# Mutating a minibinder against a Bradyrhizobium DUF6894 domain-containing protein

Target sequence: MRRFFFDLMLGNIVKIDPGGMVFECPEATFVVANEMASHLFVWRDDLRGRDACIRVRDTDGREIYRAAVWSENLEKVGWDEV

Starting binder: MRERLIRMQVLIKVLRILAEEIAGKSTEEDERIEALAEQLREILDDLVEEVRRSPASEEERRMLAEAQREFDEIEAMIRRKIQ

In silico complex, binder last:
């Protein structure tokens, strides 16, 4: 079990994920980053075209994955799907 | 249960990012973010009740506790920005 962090990258600005999430393997984080990016694409019109992305970072600070905040034929994810 | 807790945590992390942008001027965007926080509180309360009714694993209880702590921090941040 390892902790991974999901930061928002906006050009040179980084918004750090303070809590992270625990996973057994790094590949499990990819869907989380993609889901976060999809939600942010829907909610933040101002992020479109700003090269915004979600970075997955391990405890050593290494980036293992990056999900761009833009539409790739994904449908909106509703809050009621939880 | 685990999948629902992961989805809940995703929404909480999204909410934190949105809430950091609250201007505190009762804009339409501020109000939308507040409404989402209220919806997430209801969902979180429902998950707490499901864990109480059905024995959950130690991992599931830990995931729920982490979600509650992070969400409470976000609610506190929102209240400070609106005050």
């Amino acid at each position: 079990m390892r902790r991974f962090f999901f930061d928002l990258m906006l050009g040179n600005i980084v918004k750090i994920d303070p809590g992270g999430m625990v996973f057994e393997c790094p590949e499990a984080t990819f869907v989380v980053a993609n889901e976060m990016a999809s939600h942010l694409f829907v909610w933040r019109d101002d992020l479109r075209g700003r090269d915004a992305c979600i970075r997955v970072r391990d405890t050593d600070g290494r980036e293992i994955y990056r999900a761009a905040v833009w539409s790739e034929n994904l449908e909106k994810v509703g809050w009621d799907e939880v | 249960m685990r999948e629902r807790l992961i989805r809940m945590q995703v929404l909480i992390k999204v909410l934190r990012i949105l809430a950091e942008e609250i201007a505190g001027k009762s804009t339409e965007e501020d109000e939308r973010i507040e409404a989402l926080a209220e919806q997430l509180r209801e969902i979180l309360d429902d998950l707490v009740e499901e864990v109480r009714r059905s024995p959950a694993s130690e991992e599931e209880r830990r995931m729920l506790a982490e979600a509650q702590r992070e969400f409470d921090e976000i609610e506190a941040m929102i209240r400070r920005k609106i005050q």

All structures here are modeled, so every effect on binding is a prediction rather than a measurement.

## R4Y + R7P + V10I + L18A

Q: In the binder's first helix, R4 and R7 graze the target's tail, V10 meets its V32, E35 and M36, and L18 its W43 and R44. What does R4->Y + R7->P + V10->I + L18->A do?

A: Predicted affinity decreases sharply. I10 keeps valine's partners, but A18 loses the target's W43, and Y4 and P7 make no lasting contact. Proline may also distort the helix.

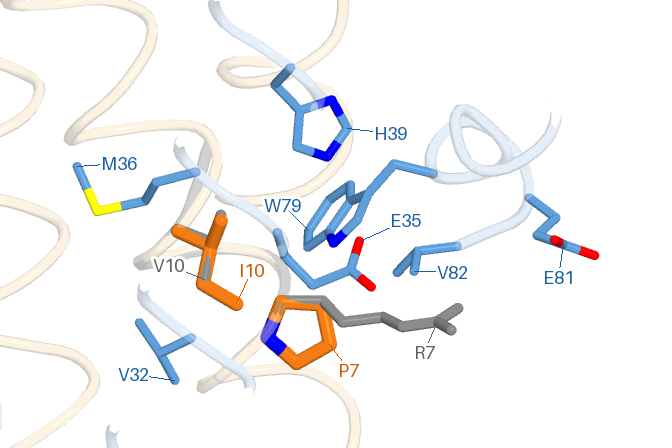
V10->I and R7->P near target V32, M36 and V82, with old side chains gray, new ones orange and target residues blue. Each close-up shows one of several predicted models, with close polar atoms joined by dashes; only those that persist from model to model count as bonds in the text.

## K13N + R16Q + E20N + E66D

Q: Binder K13 lies against target F6, G20, M21 and M36, salt-bridging D17 and hydrogen-bonding to G20's backbone. R16 touches target P18, while E20 and third-helix E66 pair with target K15 and R3. How does K13->N + R16->Q + E20->N + E66->D fare?

A: It comes out far behind in the prediction. The binder shifts, and N13 retains only target M36. Losing all three salt bridges probably contributes.

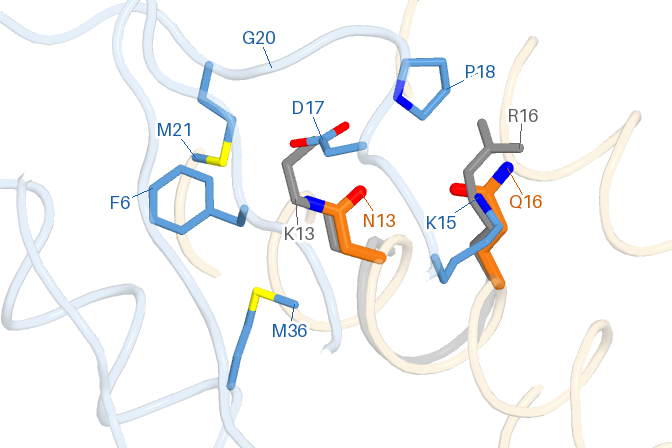
K13->N and R16->Q beside target F6, D17 and P18.

## V10T + I82V

Q: Binder V10 touches target V32, E35 and M36, while third-helix I82 has no steady partner. What about V10->T + I82->V?

A: The pair is predicted to strengthen binding and becomes the baseline. Threonine, valine's polar look-alike, keeps only target V32, and position 82 stays uninvolved. The contacts don't explain the gain.

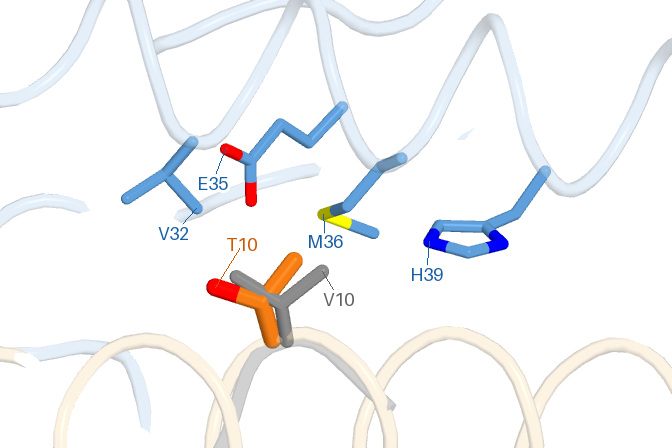
V10->T beside target V32, E35 and M36.

## E21G + I22M

Q: In the first helix, E21 salt-bridges target K15 and touches target R44, while I22 has no regular contact. What follows from E21->G + I22->M?

A: Predicted affinity is about unchanged, and the baseline stays. Neither new residue engages the target, and binder E20 also lets go of K15. Those salt bridges seem dispensable here.

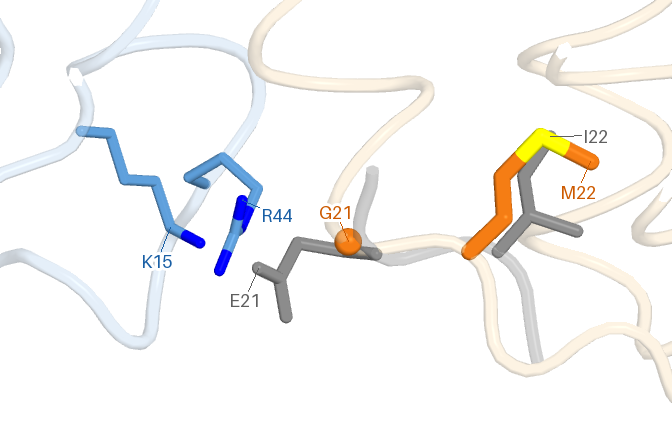
E21->G and I22->M with target K15 and R44.

## R7H + L36D

Q: Binder R7 brushes target E35, and second-helix L36 rests against target W43. Does R7->H + L36->D matter?

A: The prediction comes out roughly level, so neither is kept. H7 reaches target E81 and V82, and D36 touches target W79. Gains and losses around the interface may cancel.

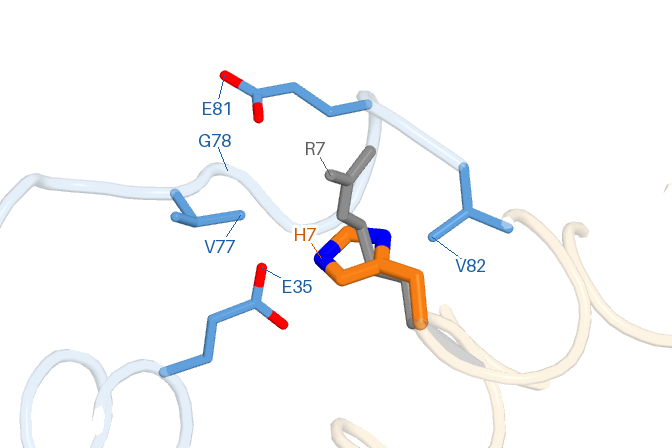
R7->H near target E35, E81 and V82.

## E29K + I43Q + E59H + R62Q

Q: Second-helix E29 and I43 and third-helix R62 lack steady partners, and E59, also in the third helix, skims target M1. What does E29->K + I43->Q + E59->H + R62->Q bring?

A: Predicted affinity increases, and all four join the baseline. K29 lies against target W43 and salt-bridges D46, while H59 meets target M1 and V22. Binder R2 also pairs with target E24. Lysine plausibly suits the acidic D46 better than glutamate did, though no mutation is tested alone.

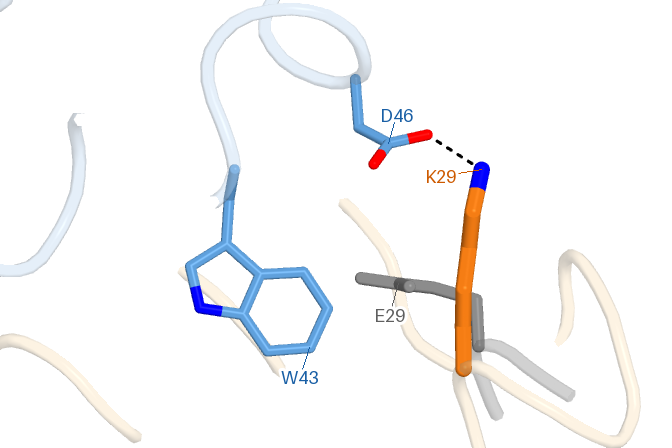
E29->K beside target W43 and D46.

## K13W + H59V

Q: Binder K13 bonds with target D17 and G20, and H59 touches target M1 and V22. How does K13->W + H59->V compare?

A: It is predicted to weaken binding. W13 finds hydrophobic company in target F6, L8, M36, L40 and I54 but gives up lysine's polar bonds, while V59 hardly reaches M1. The extra bulk apparently cannot offset these losses.

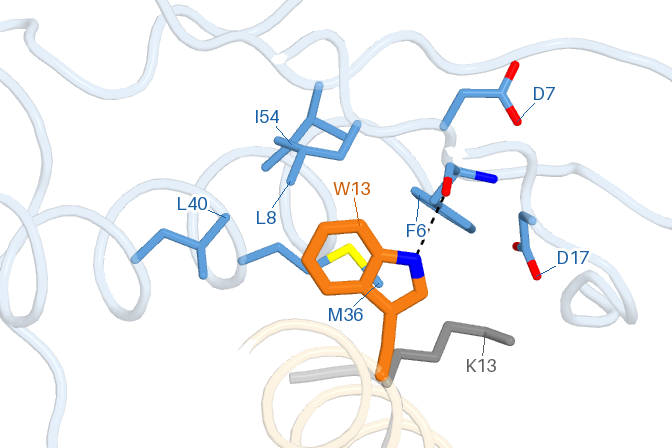
K13->W among target F6, L8, D17 and M36.

## Q9W + K13T

Q: First-helix Q9 leans on target M21, beside K13's site at target F6, D17 and G20. What happens with Q9->W + K13->T?

A: The variant comes out behind in the prediction. W9 adds target G20, but T13 reaches only target M36. Binder R16 takes over the D17 salt bridge, suggesting that lysine offers more than charge.

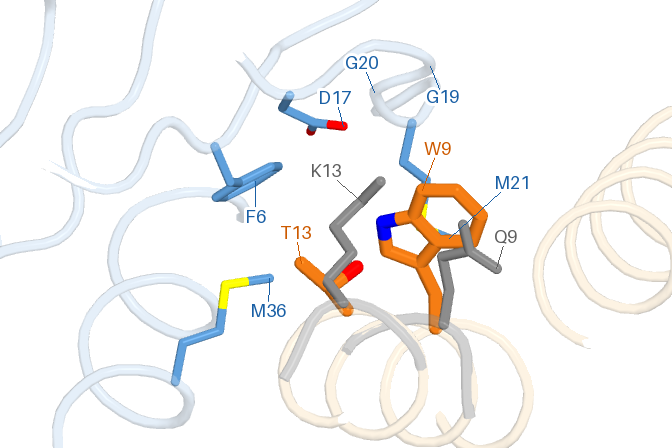
Q9->W and K13->T near target D17, G20 and M21.

## T10R + K13D + V14R + K29E

Q: Binder T10 touches target V32, and first-helix V14 meets target M36, H39 and L40. K13 and K29 pair with target D17 and D46. What comes of T10->R + K13->D + V14->R + K29->E?

A: Predicted affinity drops steeply, and no reliable binding arrangement emerges. Likely problems are acids facing acids and long, charged arginines crowding a hydrophobic surface.

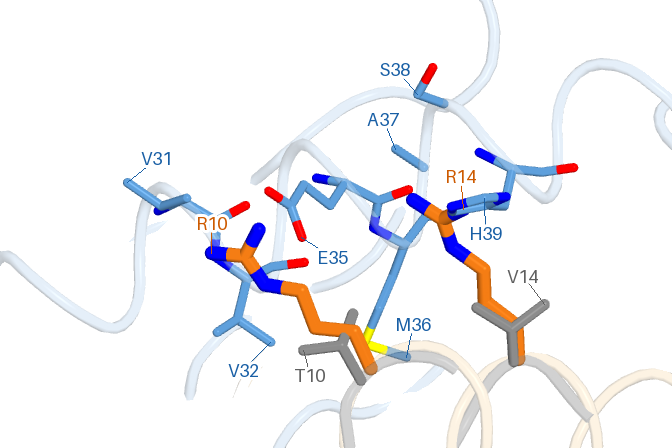
T10->R and V14->R, overlaid on the baseline's pose, near target V32, M36 and H39.

## V14T + I17R + E21L + I33V

Q: Binder V14 and I17 cover target L8, M36, H39 and L40, E21 pairs with target K15, and second-helix I33 touches target W43. How about V14->T + I17->R + E21->L + I33->V?

A: This set falls far behind in the prediction, with the binder's placement left uncertain. Putting arginine against the target's leucines is one plausible cause.

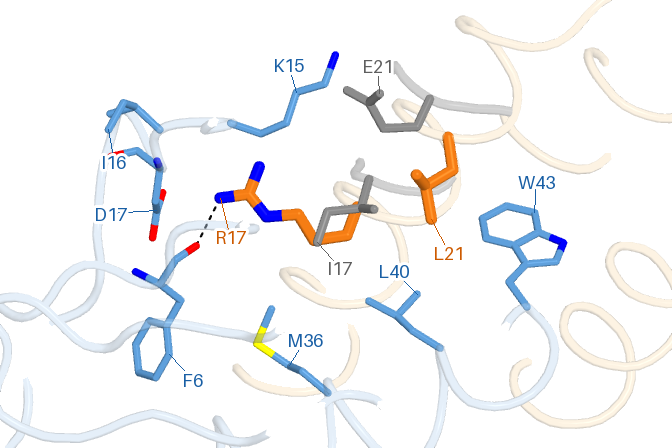
I17->R and E21->L with target K15, M36 and L40.

## K13A + E21K + K29S + E66I

Q: Binder K13, E21, K29 and E66 salt-bridge target D17, K15, D46 and R3, respectively. What is the effect of K13->A + E21->K + K29->S + E66->I?

A: Binding is predicted to weaken greatly, and the binder docks differently. A13 retains only target M36, S29 and I66 disengage, and K21 pairs with target D46. These charge pairs may collectively set the orientation.

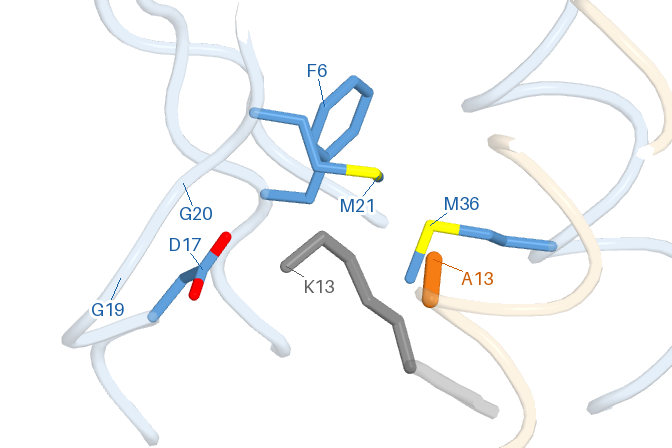
K13->A beside target F6, D17 and M36.

## E21K + K25R

Q: Binder E21 pairs with target K15, and loop residue K25 grazes target D46. Where does E21->K + K25->R land?

A: Far behind in the prediction. K21 only skims target L10 and D46, R25 has no stable partner, and binder I22 loses target W43 and D46. Since glycine was tolerated at 21, positive charge near target K15 may hurt more than the missing salt bridge.

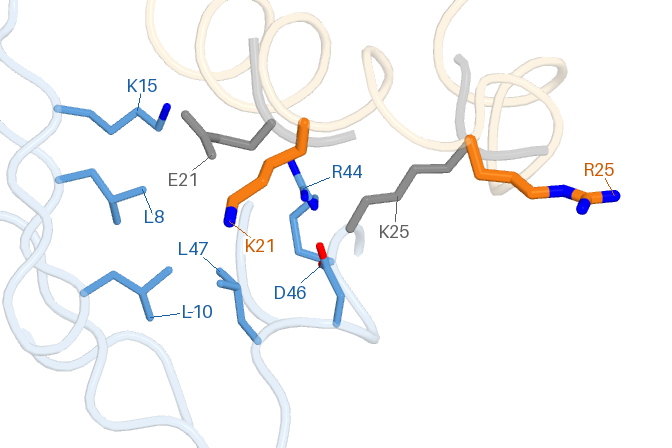
E21->K and K25->R near target K15, R44 and D46.

## T10A + R16Q + I17L + E21I

Q: Along the first helix, T10 touches target V32, R16 target P18, I17 target L8 and L40, and E21 target K15. What does T10->A + R16->Q + I17->L + E21->I change?

A: Predicted affinity decreases substantially. A10 and Q16 keep their partners, L17 trades target L40 for K15, and I21 touches target K15 and L47 without a salt bridge. Side-chain shape may matter at 17, though the cause isn't isolated.

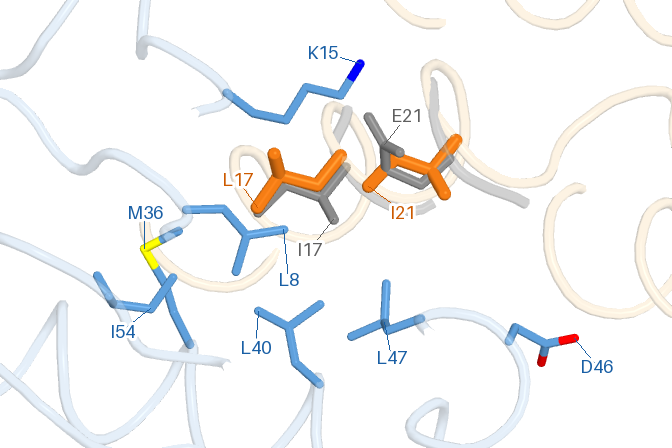
I17->L and E21->I near target L8, K15 and L40.

## T10D + L11Y + R32D + L36A

Q: First-helix T10 and L11 touch target V32 and H39. Second-helix R32 rests on target W43, which L36 just brushes. How does T10->D + L11->Y + R32->D + L36->A do?

A: It is predicted to weaken binding considerably. Y11 and A36 gain contacts around target W79, and D32 still touches W43. However, D10 sits near target E35, where repulsion may outweigh those gains.

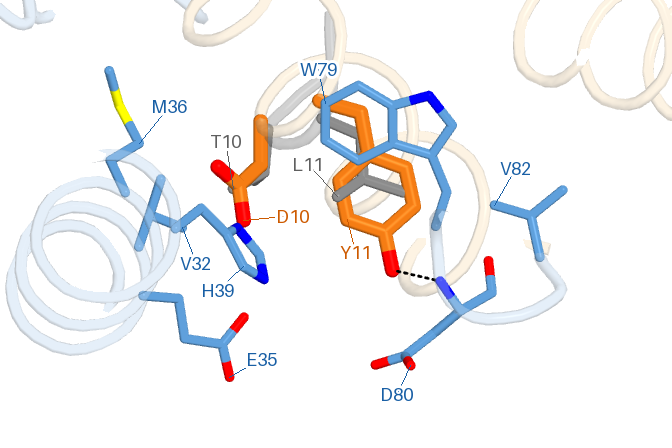
T10->D and L11->Y near target E35, H39 and W79.

## I6V + K13R + V14A + L36Q

Q: First-helix I6 touches target M21, K13 pairs with target D17, V14 covers target M36, H39 and L40, and L36 grazes target W43. What results from I6->V + K13->R + V14->A + L36->Q?

A: Predicted affinity falls a long way, and the binder adopts another pose. V6 moves to target V31, V32 and E35, A14 to W43, and Q36 to R44. R13 touches target D17 without salt-bridging it. The smaller hydrophobic side chains may no longer hold the helix in register.

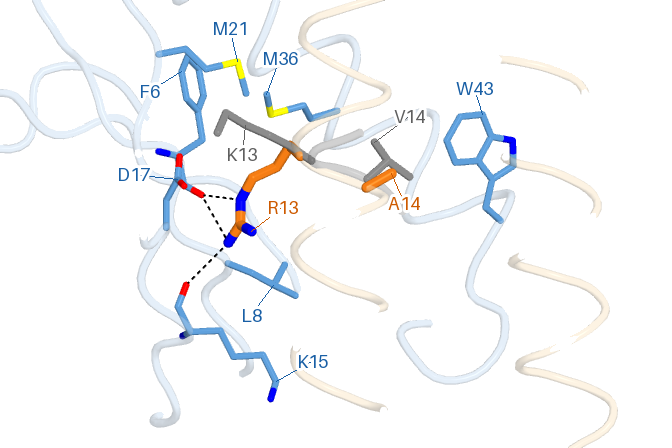
K13->R and V14->A near target F6, D17 and W43.

## R2Q + L18G

Q: In the first helix, R2 salt-bridges target E24 and L18 lies against target W43. What about R2->Q + L18->G?

A: The pair is predicted to weaken binding. Q2 disengages, G18 scarcely reaches W43, and binder R32 loses that ring too. Glycine removes a hydrophobic side chain and may loosen the helix.

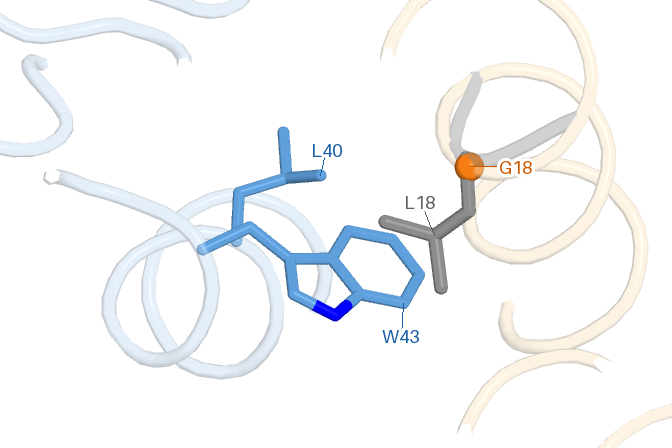
L18->G beside target L40 and W43.

## L11R + E21R

Q: Binder L11 touches target H39, and E21 pairs with target K15. How does L11->R + E21->R turn out?

A: It comes out behind in the prediction. R11 leaves H39 for target W79 and D80's backbone, while R21 merely grazes target R44. Again, positive charge at 21 seems ill-suited to basic neighbors.

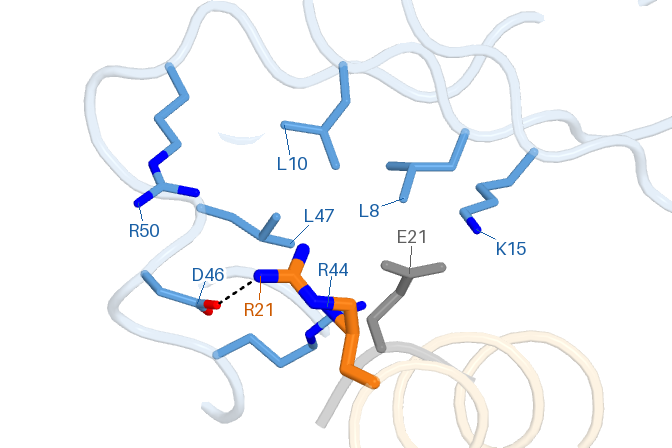
E21->R near target K15, R44 and D46.

## K29E + I33K

Q: Second-helix K29 and I33 both touch target W43, and K29 salt-bridges target D46. What does K29->E + I33->K do?

A: Predicted affinity decreases sharply, and the pose shifts. E29 loses both partners, and K33 lands near target R44. Both new charges probably meet repulsion.

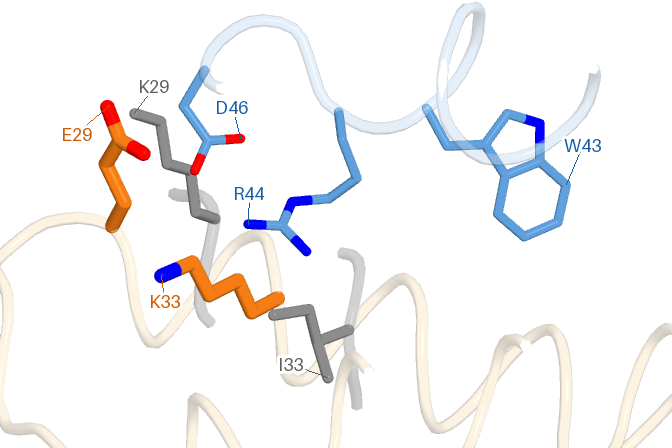
K29->E and I33->K near target W43, R44 and D46.

## H59F + Q62M

Q: Third-helix H59 touches target M1 and V22, and Q62 brushes target R3. What happens with H59->F + Q62->M?

A: Binding is predicted to weaken. F59 keeps histidine's partners and M62 adds a contact with target V22, yet distant binder K29 loses target W43 and D46. That loss may matter, but the local contacts don't explain it.

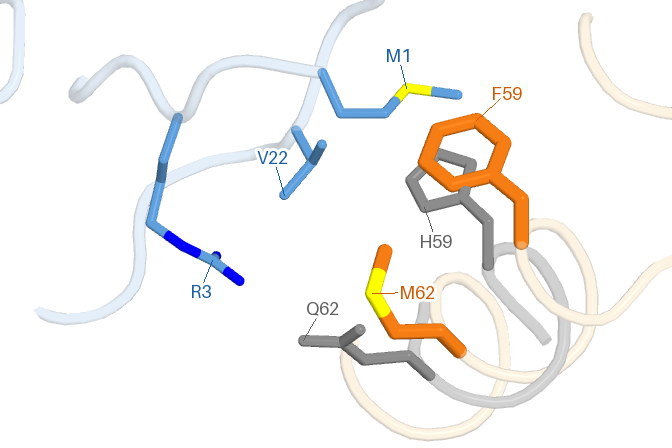
H59->F and Q62->M beside target M1, R3 and V22.

## What the target wants from a binder

The best design carries V10->T + E29->K + I43->Q + E59->H + R62->Q + I82->V. It comes out far ahead of the start in the prediction, with a confidently modeled interface.

Final binder: MRERLIRMQTLIKVLRILAEEIAGKSTEKDERIEALAEQLREQLDDLVEEVRRSPASEHERQMLAEAQREFDEIEAMIRRKVQ

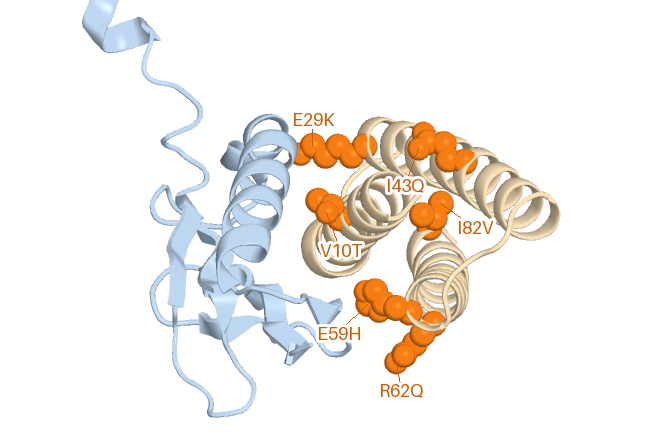
The final complex, target pale blue and binder pale orange, with side chains that differ from the start as orange spheres.

Mutations were always tested in groups, so preferences at single positions are inferences. The predictions favor lysine at binder position 13, long enough to lie along target F6 and M36 and able to bond with D17 and G20. Every variant replacing it fell behind. Around it, they favor hydrophobic I6, L11, V14 and I17 against target M21, H39, M36, L40 and L8, with a small threonine at 10.

They also favor surrounding target W43 with binder L18, I22, R32, I33 and K29, whose charge complements target D46. At the edges, the best design pairs R2, E21 and E66 with target E24, K15 and R3, and sets H59 against target M1 and V22.

The predictions argue against acids at binder positions 10, 13 and 29, positive charge at 21 and 33, arginine at 14 or 17, and trimming L18. Extra contacts elsewhere did not rescue variants that disturbed these sites.